# Edits to a minibinder against a cyanobacterial response regulator receiver protein

The target is a response regulator receiver protein from Cyanophyceae.

Target sequence: MDISVKPEPSLSRFSILLAEDNPVNQKVAMRVLKHLGYEADIVGNGQEAIAAIEDKAYDLILMDIQMPEMDGIQATKHIRDRENASQLPPIAIVAMTANATDDDQNICRDAGMSDYISKPIQIDKLKNILQRYESMKTKK

Starting binder sequence: EEEEESEEEEEIREIEMMIEILEELFIEFLREIAENGGGGDEEDIRMYEQFKQIFLKLFRQLIKLRRRQ

Here is the predicted structure of the unmutated complex.
Amino acid sequence: MDISVKPEPSLSRFSILLAEDNPVNQKVAMRVLKHLGYEADIVGNGQEAIAAIEDKAYDLILMDIQMPEMDGIQATKHIRDRENASQLPPIAIVAMTANATDDDQNICRDAGMSDYISKPIQIDKLKNILQRYESMKTKK
Amino acid sequence: EEEEESEEEEEIREIEMMIEILEELFIEFLREIAENGGGGDEEDIRMYEQFKQIFLKLFRQLIKLRRRQ
Repeated sequence: MDISVKPEPSLSRFSILLAEDNPVNQKVAMRVLKHLGYEADIVGNGQEAIAAIEDKAYDLILMDIQMPEMDGIQATKHIRDRENASQLPPIAIVAMTANATDDDQNICRDAGMSDYISKPIQIDKLKNILQRYESMKTKK
Repeated sequence: EEEEESEEEEEIREIEMMIEILEELFIEFLREIAENGGGGDEEDIRMYEQFKQIFLKLFRQLIKLRRRQ
């Protein structure tokens, strides 16, 4: 007899955290994710993202780079430090950036981000990234 | 007789879908303003500007792709 707590119905078993301070970008990202068959929790800054991963296990974070108080670079560095100190497996962190220059990409990579996409979101590119990380979860 | 869309045709369709999503969200935003007594404060103005900037980026992308023949 299965008596475990049943999860809420969802379109995807892949847990996503969206860190984005711009409310319009939040709404757009959520609608695109739903179209692709995914759901996400939303936080408005890097500090909230750090707090959220302490409360719930996430498979992937969509991390906006430019957020007030604590930006996505700072948040990623904190998350990676915490993972290392606690011997936790790394969460996939995908940068969302308005300007994807080579310098921006290098900064994201040096901070420990796993991948990046530009804004406005390219639906096909987001789909491919999510499917890749979802596939990696099941194969590990 | 093309068996699948070209990459440019697919890219155009995705931008058009994004524009439709943004239009739906913008209509929802306007309705919320009307329900809350016709805001006009700094936050509502900021939201309008954010919608405008995203629309402009999408339209510029669409125009560029349609000019490539």

All structures and effects on binding described here are computed, and none has been measured.

## M18W

In this binder, M18W is predicted to reduce binding greatly relative to the parent, the best design so far. M18, on the binder's first helix, rests against the nonpolar target residues V32 and I123. With tryptophan there, the complex cannot be modelled with confidence. The rigid indole ring may be too large for a site that accommodates a slender, flexible methionine.

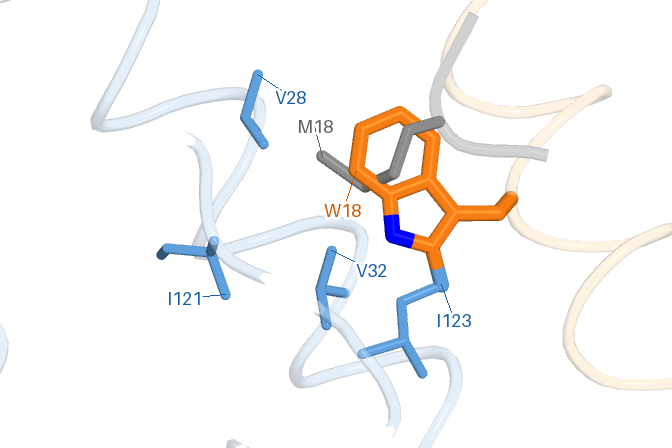
Binder edit M18W near target V28, V32, I121 and I123, with the old side chain in gray, the new one in orange and target residues in blue. Throughout, dashed lines are the polar contacts of just the one model drawn; the description keeps to bonds found in a majority of the models.

## M18Q/Q50M

M18Q/Q50M is expected to make the binder much looser than the parent. Q18 keeps target I123 and hydrogen-bonds to the backbone of target I121, but leaves V32. On the second helix, M50 retains target N22 and trades V24 for P23. Binder I21 gains target V28, while binder K57 loses target P120. Placing an amide in a nonpolar site may cost more than its hydrogen bond repays, although either edit could be responsible.

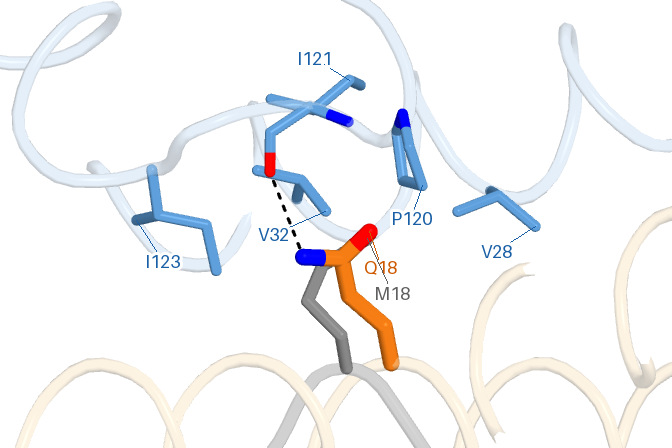
M18Q near target V28, V32, P120, I121 and I123.

## F51L

The F51L variant is predicted to bind the target worse. Leucine still meets target V24 from the second helix, as phenylalanine does, and binder Q50 gains a hydrogen bond to target N22. However, binder I54 loses target V24 and binder L58 loses target P120. The larger ring may help seat this helix so that its other nonpolar side chains reach the target.

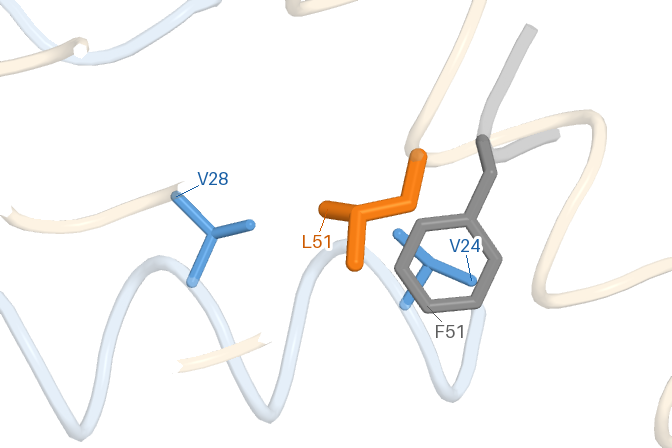
F51L near target V24 and V28.

## M18F

In the M18F variant, the binder's modelled hold on the target is far weaker. No reliable arrangement of the complex emerges once methionine's contacts with target V32 and I123 are left to a phenyl ring. Phenylalanine is smaller than tryptophan and thoroughly nonpolar, which suggests that the site depends on shape as well as hydrophobicity.

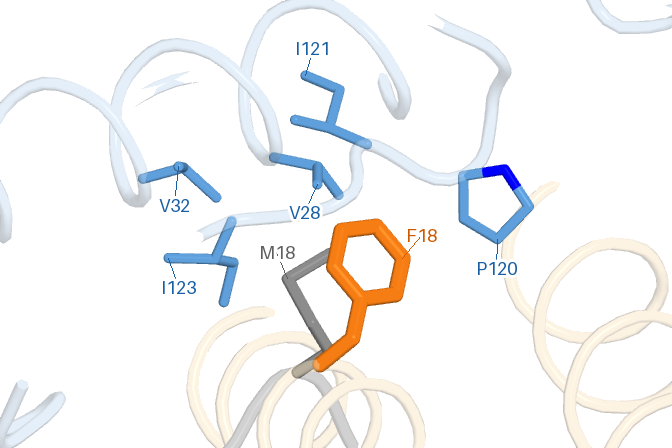
M18F near target V28, V32, P120, I121 and I123.

## M47D/I54R

In this binder, M47D/I54R leaves predicted binding about the same, and the parent is kept. Both edits lie on the second helix. D47 holds target V24 but gives up P23, and R54 replaces isoleucine's contact with target V24 by a hydrogen bond to target N25. Binder I21 gains target V32 and binder Q50 hydrogen-bonds to target N22, while binder K57 and L58 both lose target P120. The new contacts may roughly offset the lost packing.

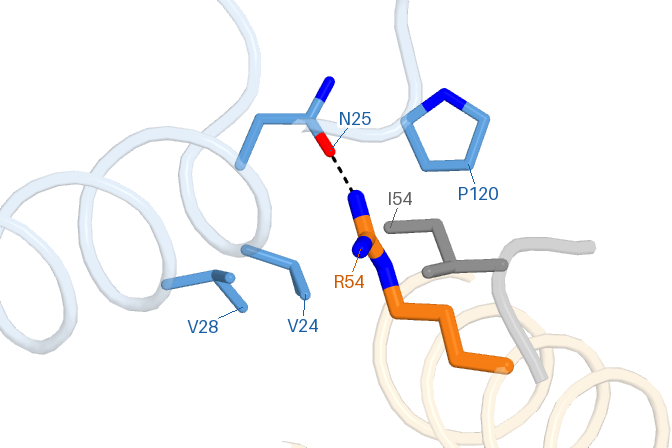
I54R near target V24, N25, V28 and P120.

## L25N/M47G

L25N/M47G is expected to loosen binding greatly. In the parent, binder L25 lies against target K27, V28 and R31, and binder M47 covers target P23 and V24. The mutant yields no dependable model of the complex. Each edit removes nonpolar surface, and glycine also tends to destabilize a helix, so the loss cannot be assigned to one of them.

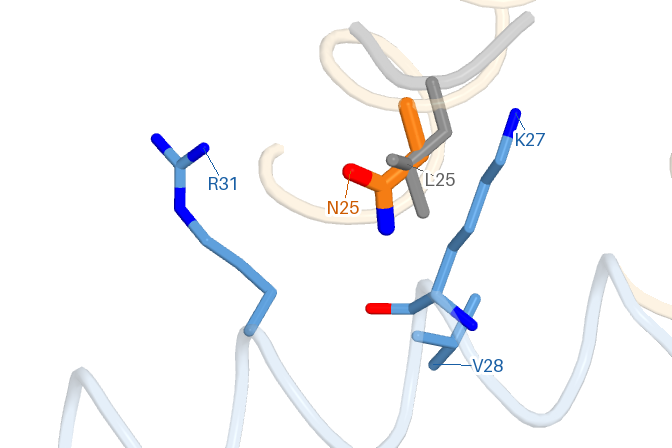
L25N near target K27, V28 and R31.

## E24W/E28W

The E24W/E28W variant is computed to bind the target far worse. Both glutamates sit on the binder's first helix and form salt bridges with target R31. With two tryptophans in their place, the binder's position on the target is uncertain. The loss of charge pairing, the added bulk or both could account for this.

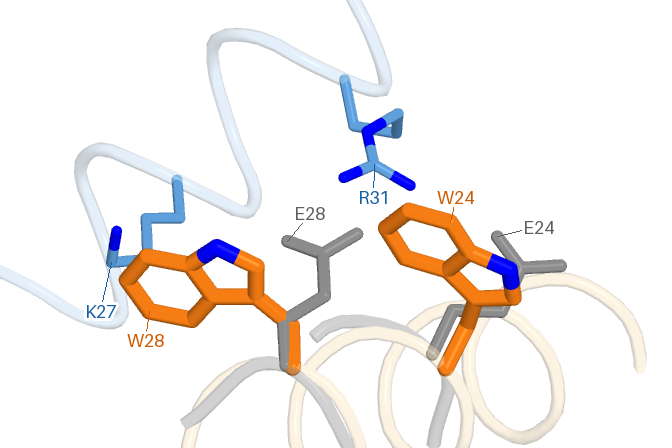
E24W and E28W near target K27 and R31, with the mutant laid onto the parent's pose.

## E24Q

In the E24Q variant, the binder's predicted hold on the target is essentially unchanged, and the edit is not carried forward. Glutamine has nearly the shape of glutamate and turns the salt bridge with target R31 into a hydrogen bond. The charge at binder position 24 therefore seems dispensable, at least while binder E28 remains to pair with the same arginine.

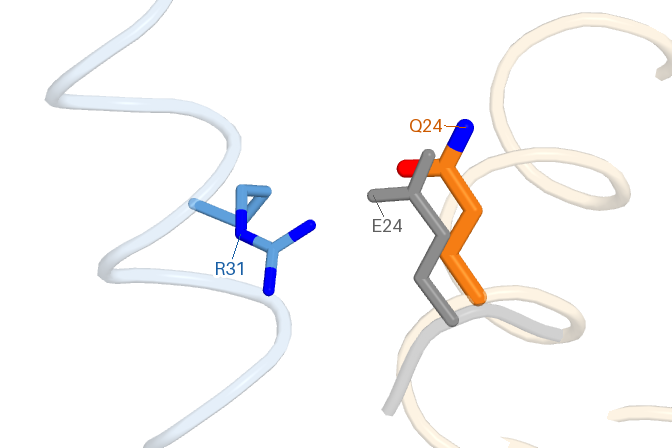
E24Q near target R31.

## L25R

In this binder, L25R is predicted to reduce binding sharply, and no trustworthy bound structure is obtained. Leucine offers a nonpolar surface to target V28 and its neighbours K27 and R31. Arginine would bring a positive charge between those two basic residues. Together with L25N/M47G, this suggests a need for a nonpolar side chain here, with charge repulsion as a possible further penalty.

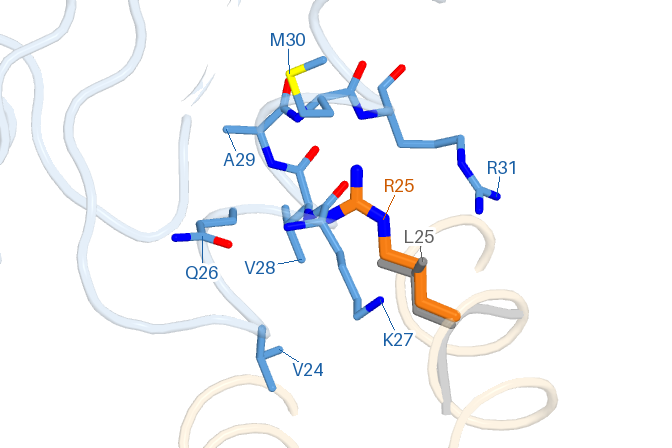
L25R near target V24, K27, V28 and R31, with the mutant laid onto the parent's pose.

## M18Y/I21W

M18Y/I21W is expected to make the binder far looser than the parent. Y18 contacts target V28, V32, P120 and I123 and hydrogen-bonds to the backbone of I121. W21 extends isoleucine's contact with target R31 to V32, H35 and I123. Their neighbours lose out: binder M17 leaves target I123, binder L25 leaves target R31, and the salt bridge from binder E28 to R31 breaks. The rings may gain their contacts by displacing the rest of the helix.

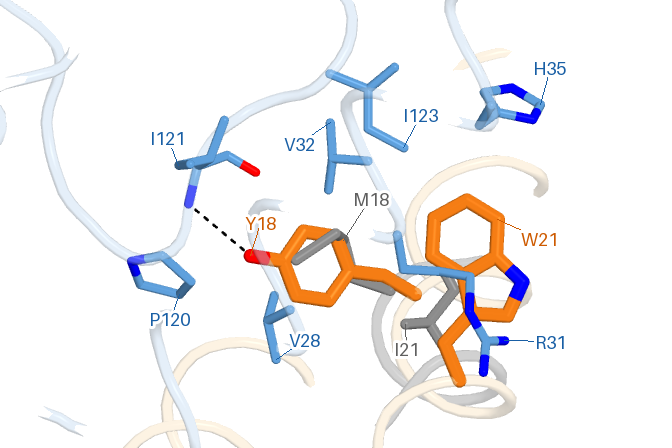
M18Y and I21W near target V28, R31, V32, H35, P120, I121 and I123.

## F51H

The F51H variant is predicted to bind the target worse. Histidine touches target V24 just as phenylalanine does, so the contacts alone do not explain the loss. Since leucine also falls short, the position seems to favor a side chain that is both large and nonpolar, and a flat ring alone is apparently insufficient.

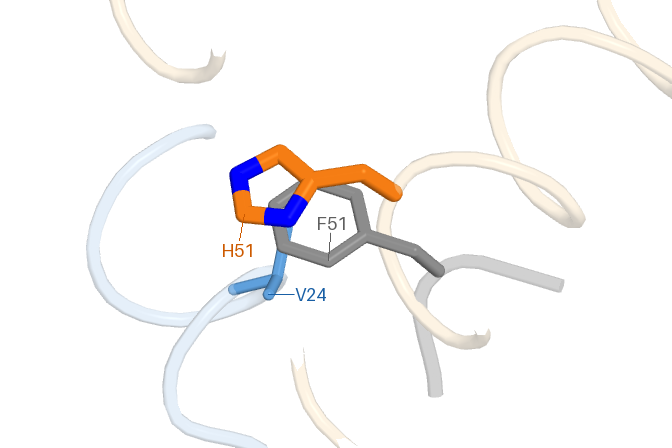
F51H near target V24.

## M17L/L22T

In the M17L/L22T variant, the binder's modelled hold on the target is stronger, and this mutant becomes the parent. On the first helix, L17 keeps methionine's contacts with target H35 and I123. Binder L22 only grazes target V24 and V28, and T22 grazes V28 alone. These small differences do not explain the gain. Leucine may present a less mobile nonpolar surface at position 17, but neither edit is tested separately.

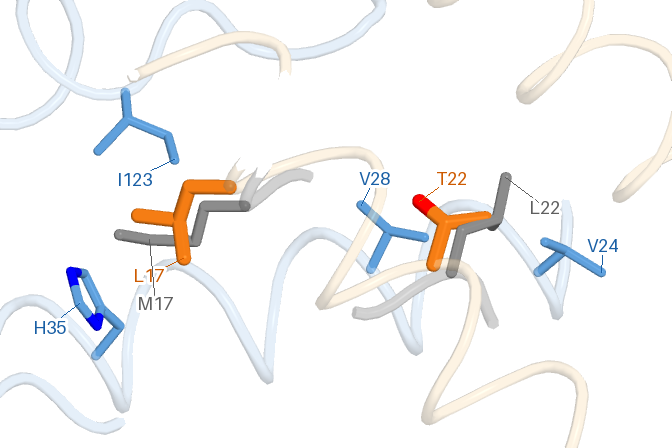
M17L and L22T near target V24, V28, H35 and I123.

## M18L

In this binder, M18L is predicted to reduce binding. Leucine stays on target I123 but loses V32. Although similar to methionine in size and hydrophobicity, it is shorter and branched, and it seems unable to span the two target residues. The same substitution that the parent carries at position 17 is thus unfavorable one residue along.

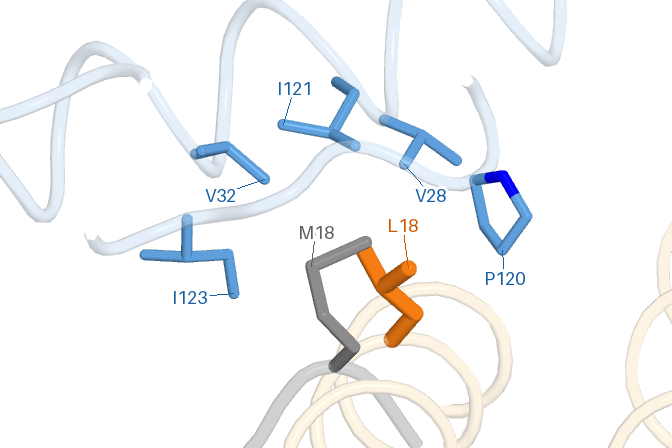
M18L near target V28, V32, P120, I121 and I123.

## M47Q

M47Q is expected to make the binder tighter than the parent, and it is carried forward alongside M17L/L22T. In the parent, M47 now contacts only target V24, whereas Q47 reaches both P23 and V24. Nearby, binder Q50 gains a hydrogen bond to target N25. Glutamine keeps a long side chain for packing, and its polar tip may better suit this part of the second helix.

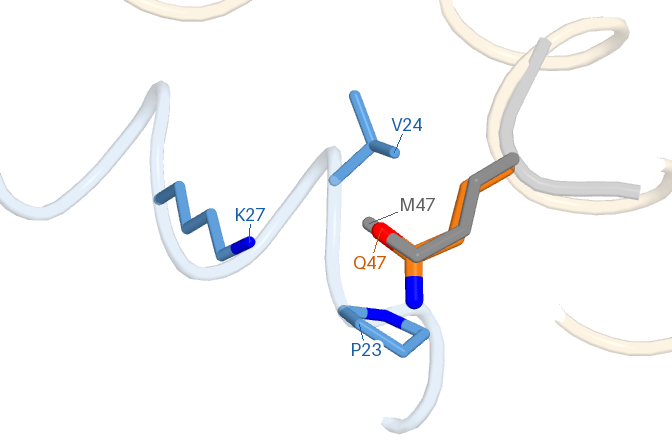
M47Q near target P23, V24 and K27.

## M18L, revisited

Made on the current parent, the M18L variant is computed to bind the target far worse. L18 contacts target P120 and I123 but again misses V32, and the hydrogen bond from binder Q50 to target N25 disappears. Touching P120 evidently does not compensate. The change on the other helix suggests that position 18 affects how the whole binder sits.

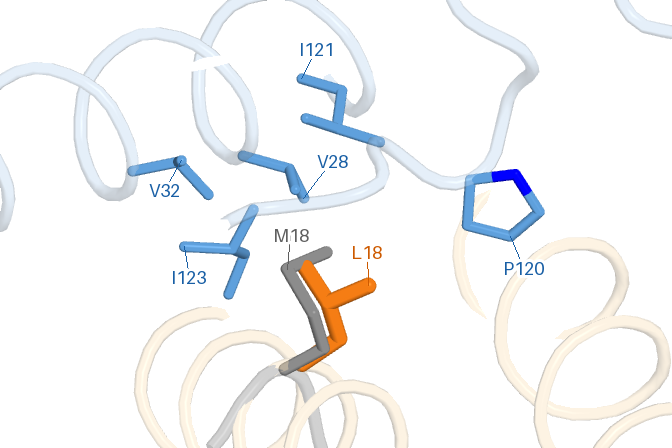
M18L near target V28, V32, P120, I121 and I123.

## L17Q

In the L17Q variant, the binder's predicted hold on the target is weaker. Q17 retains target H35 and I123 and adds a hydrogen bond to H35, while binder Q50 loses its hydrogen bond to target N25. An amide must shed bound water to lie against I123, a cost that the new bond may not recover. Position 17 appears better served by a nonpolar residue.

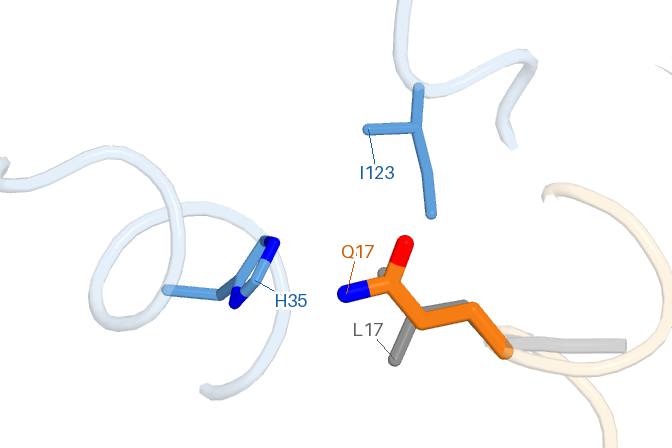
L17Q near target H35 and I123.

## E8I/M18L

In this binder, E8I/M18L is predicted to reduce binding. Position 8, early in the first helix, has no persistent contact with the target as either residue. L18 once more keeps target I123 and loses V32. Binder K57 gains a hydrogen bond to the backbone of target K119, but binder Q50 loses its bond to target N25. M18L is the probable cause, given its effect alone.

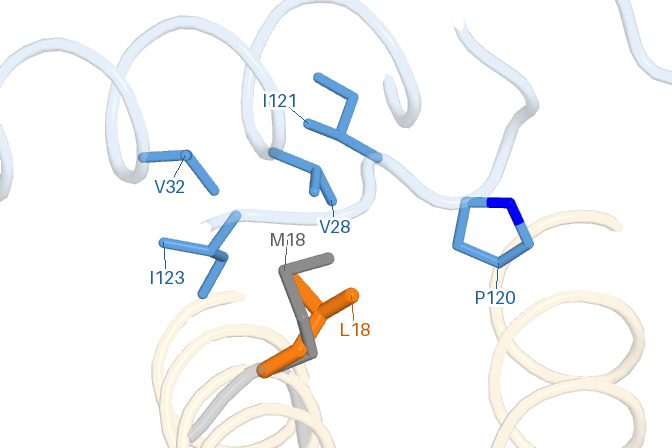
M18L near target V28, V32, P120, I121 and I123.

## E11K

E11K is expected to make the binder neither tighter nor looser, and the parent is kept. Neither glutamate nor lysine at this first-helix position makes lasting contact with the target, which probably explains why reversing the charge has so little effect.

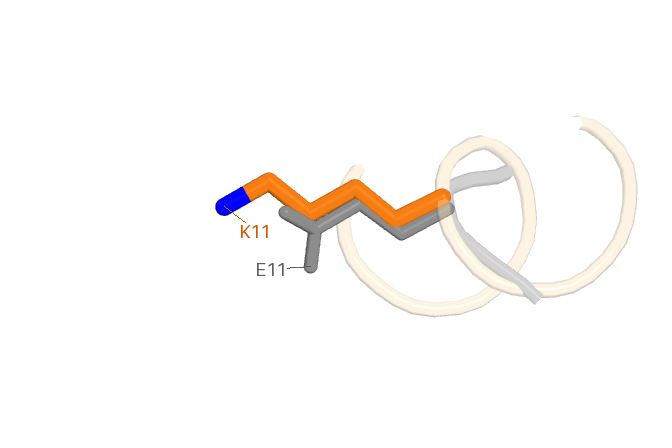
E11K, with no target residue close enough to be drawn.

## E16R/Q50D

The E16R/Q50D variant is predicted to bind the target about as well as the parent, and it is not carried forward. Binder position 16 makes no stable target contact before or after. Q50 lies against target N22, V24 and N25 and hydrogen-bonds to N25, whereas the shorter D50 keeps V24 and hydrogen-bonds to N22. Either asparagine may serve as a partner, so the bond to N25 does not appear essential.

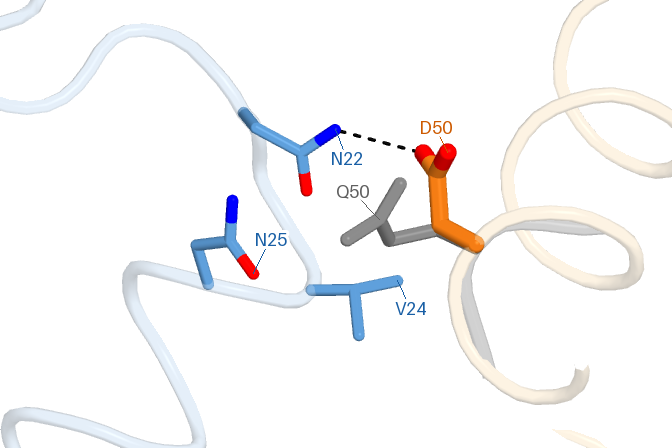
Q50D near target N22, V24 and N25.

## The final design

The best design overall is M17L/L22T/M47Q. Its interface is modelled with confidence, and it is predicted to bind far better than the starting binder.

Final binder sequence: EEEEESEEEEEIREIELMIEITEELFIEFLREIAENGGGGDEEDIRQYEQFKQIFLKLFRQLIKLRRRQ

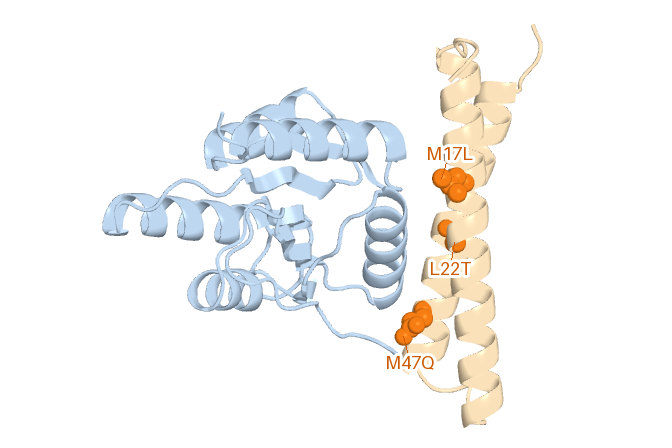
The final complex, with the target in pale blue, the binder in pale orange and the side chains that differ from the start as orange spheres.

## What the predictions favor against this target

On the binder's first helix, the predictions favor closely fitting nonpolar side chains. Methionine at position 18 spans target V32 and I123, and every mutant that replaces it fares worse. Leucine suits position 17, against target H35 and I123, and position 25, against target K27, V28 and R31. Binder I21 also rests on target R31, and binder E24 and E28 pair with its charge, although glutamine suffices at position 24. Binder E14 adds contacts with target I123 and D124, while binder T22, introduced together with L17, stays at the margin.

On the second helix, the predictions favor phenylalanine at position 51 against target V24, glutamine at position 47 against target P23 and V24, and a hydrogen-bonding residue at position 50 near target N22 and N25. Binder K57 and L58 complete the interface at target P120.

The predictions disfavor aromatic rings, or even leucine, at position 18, a positive charge at position 25, glutamine at position 17, smaller side chains at position 51, and replacing both glutamates beside target R31 with tryptophan. An added hydrogen bond or broader contact is no guarantee of better predicted binding when it comes at the expense of existing packing.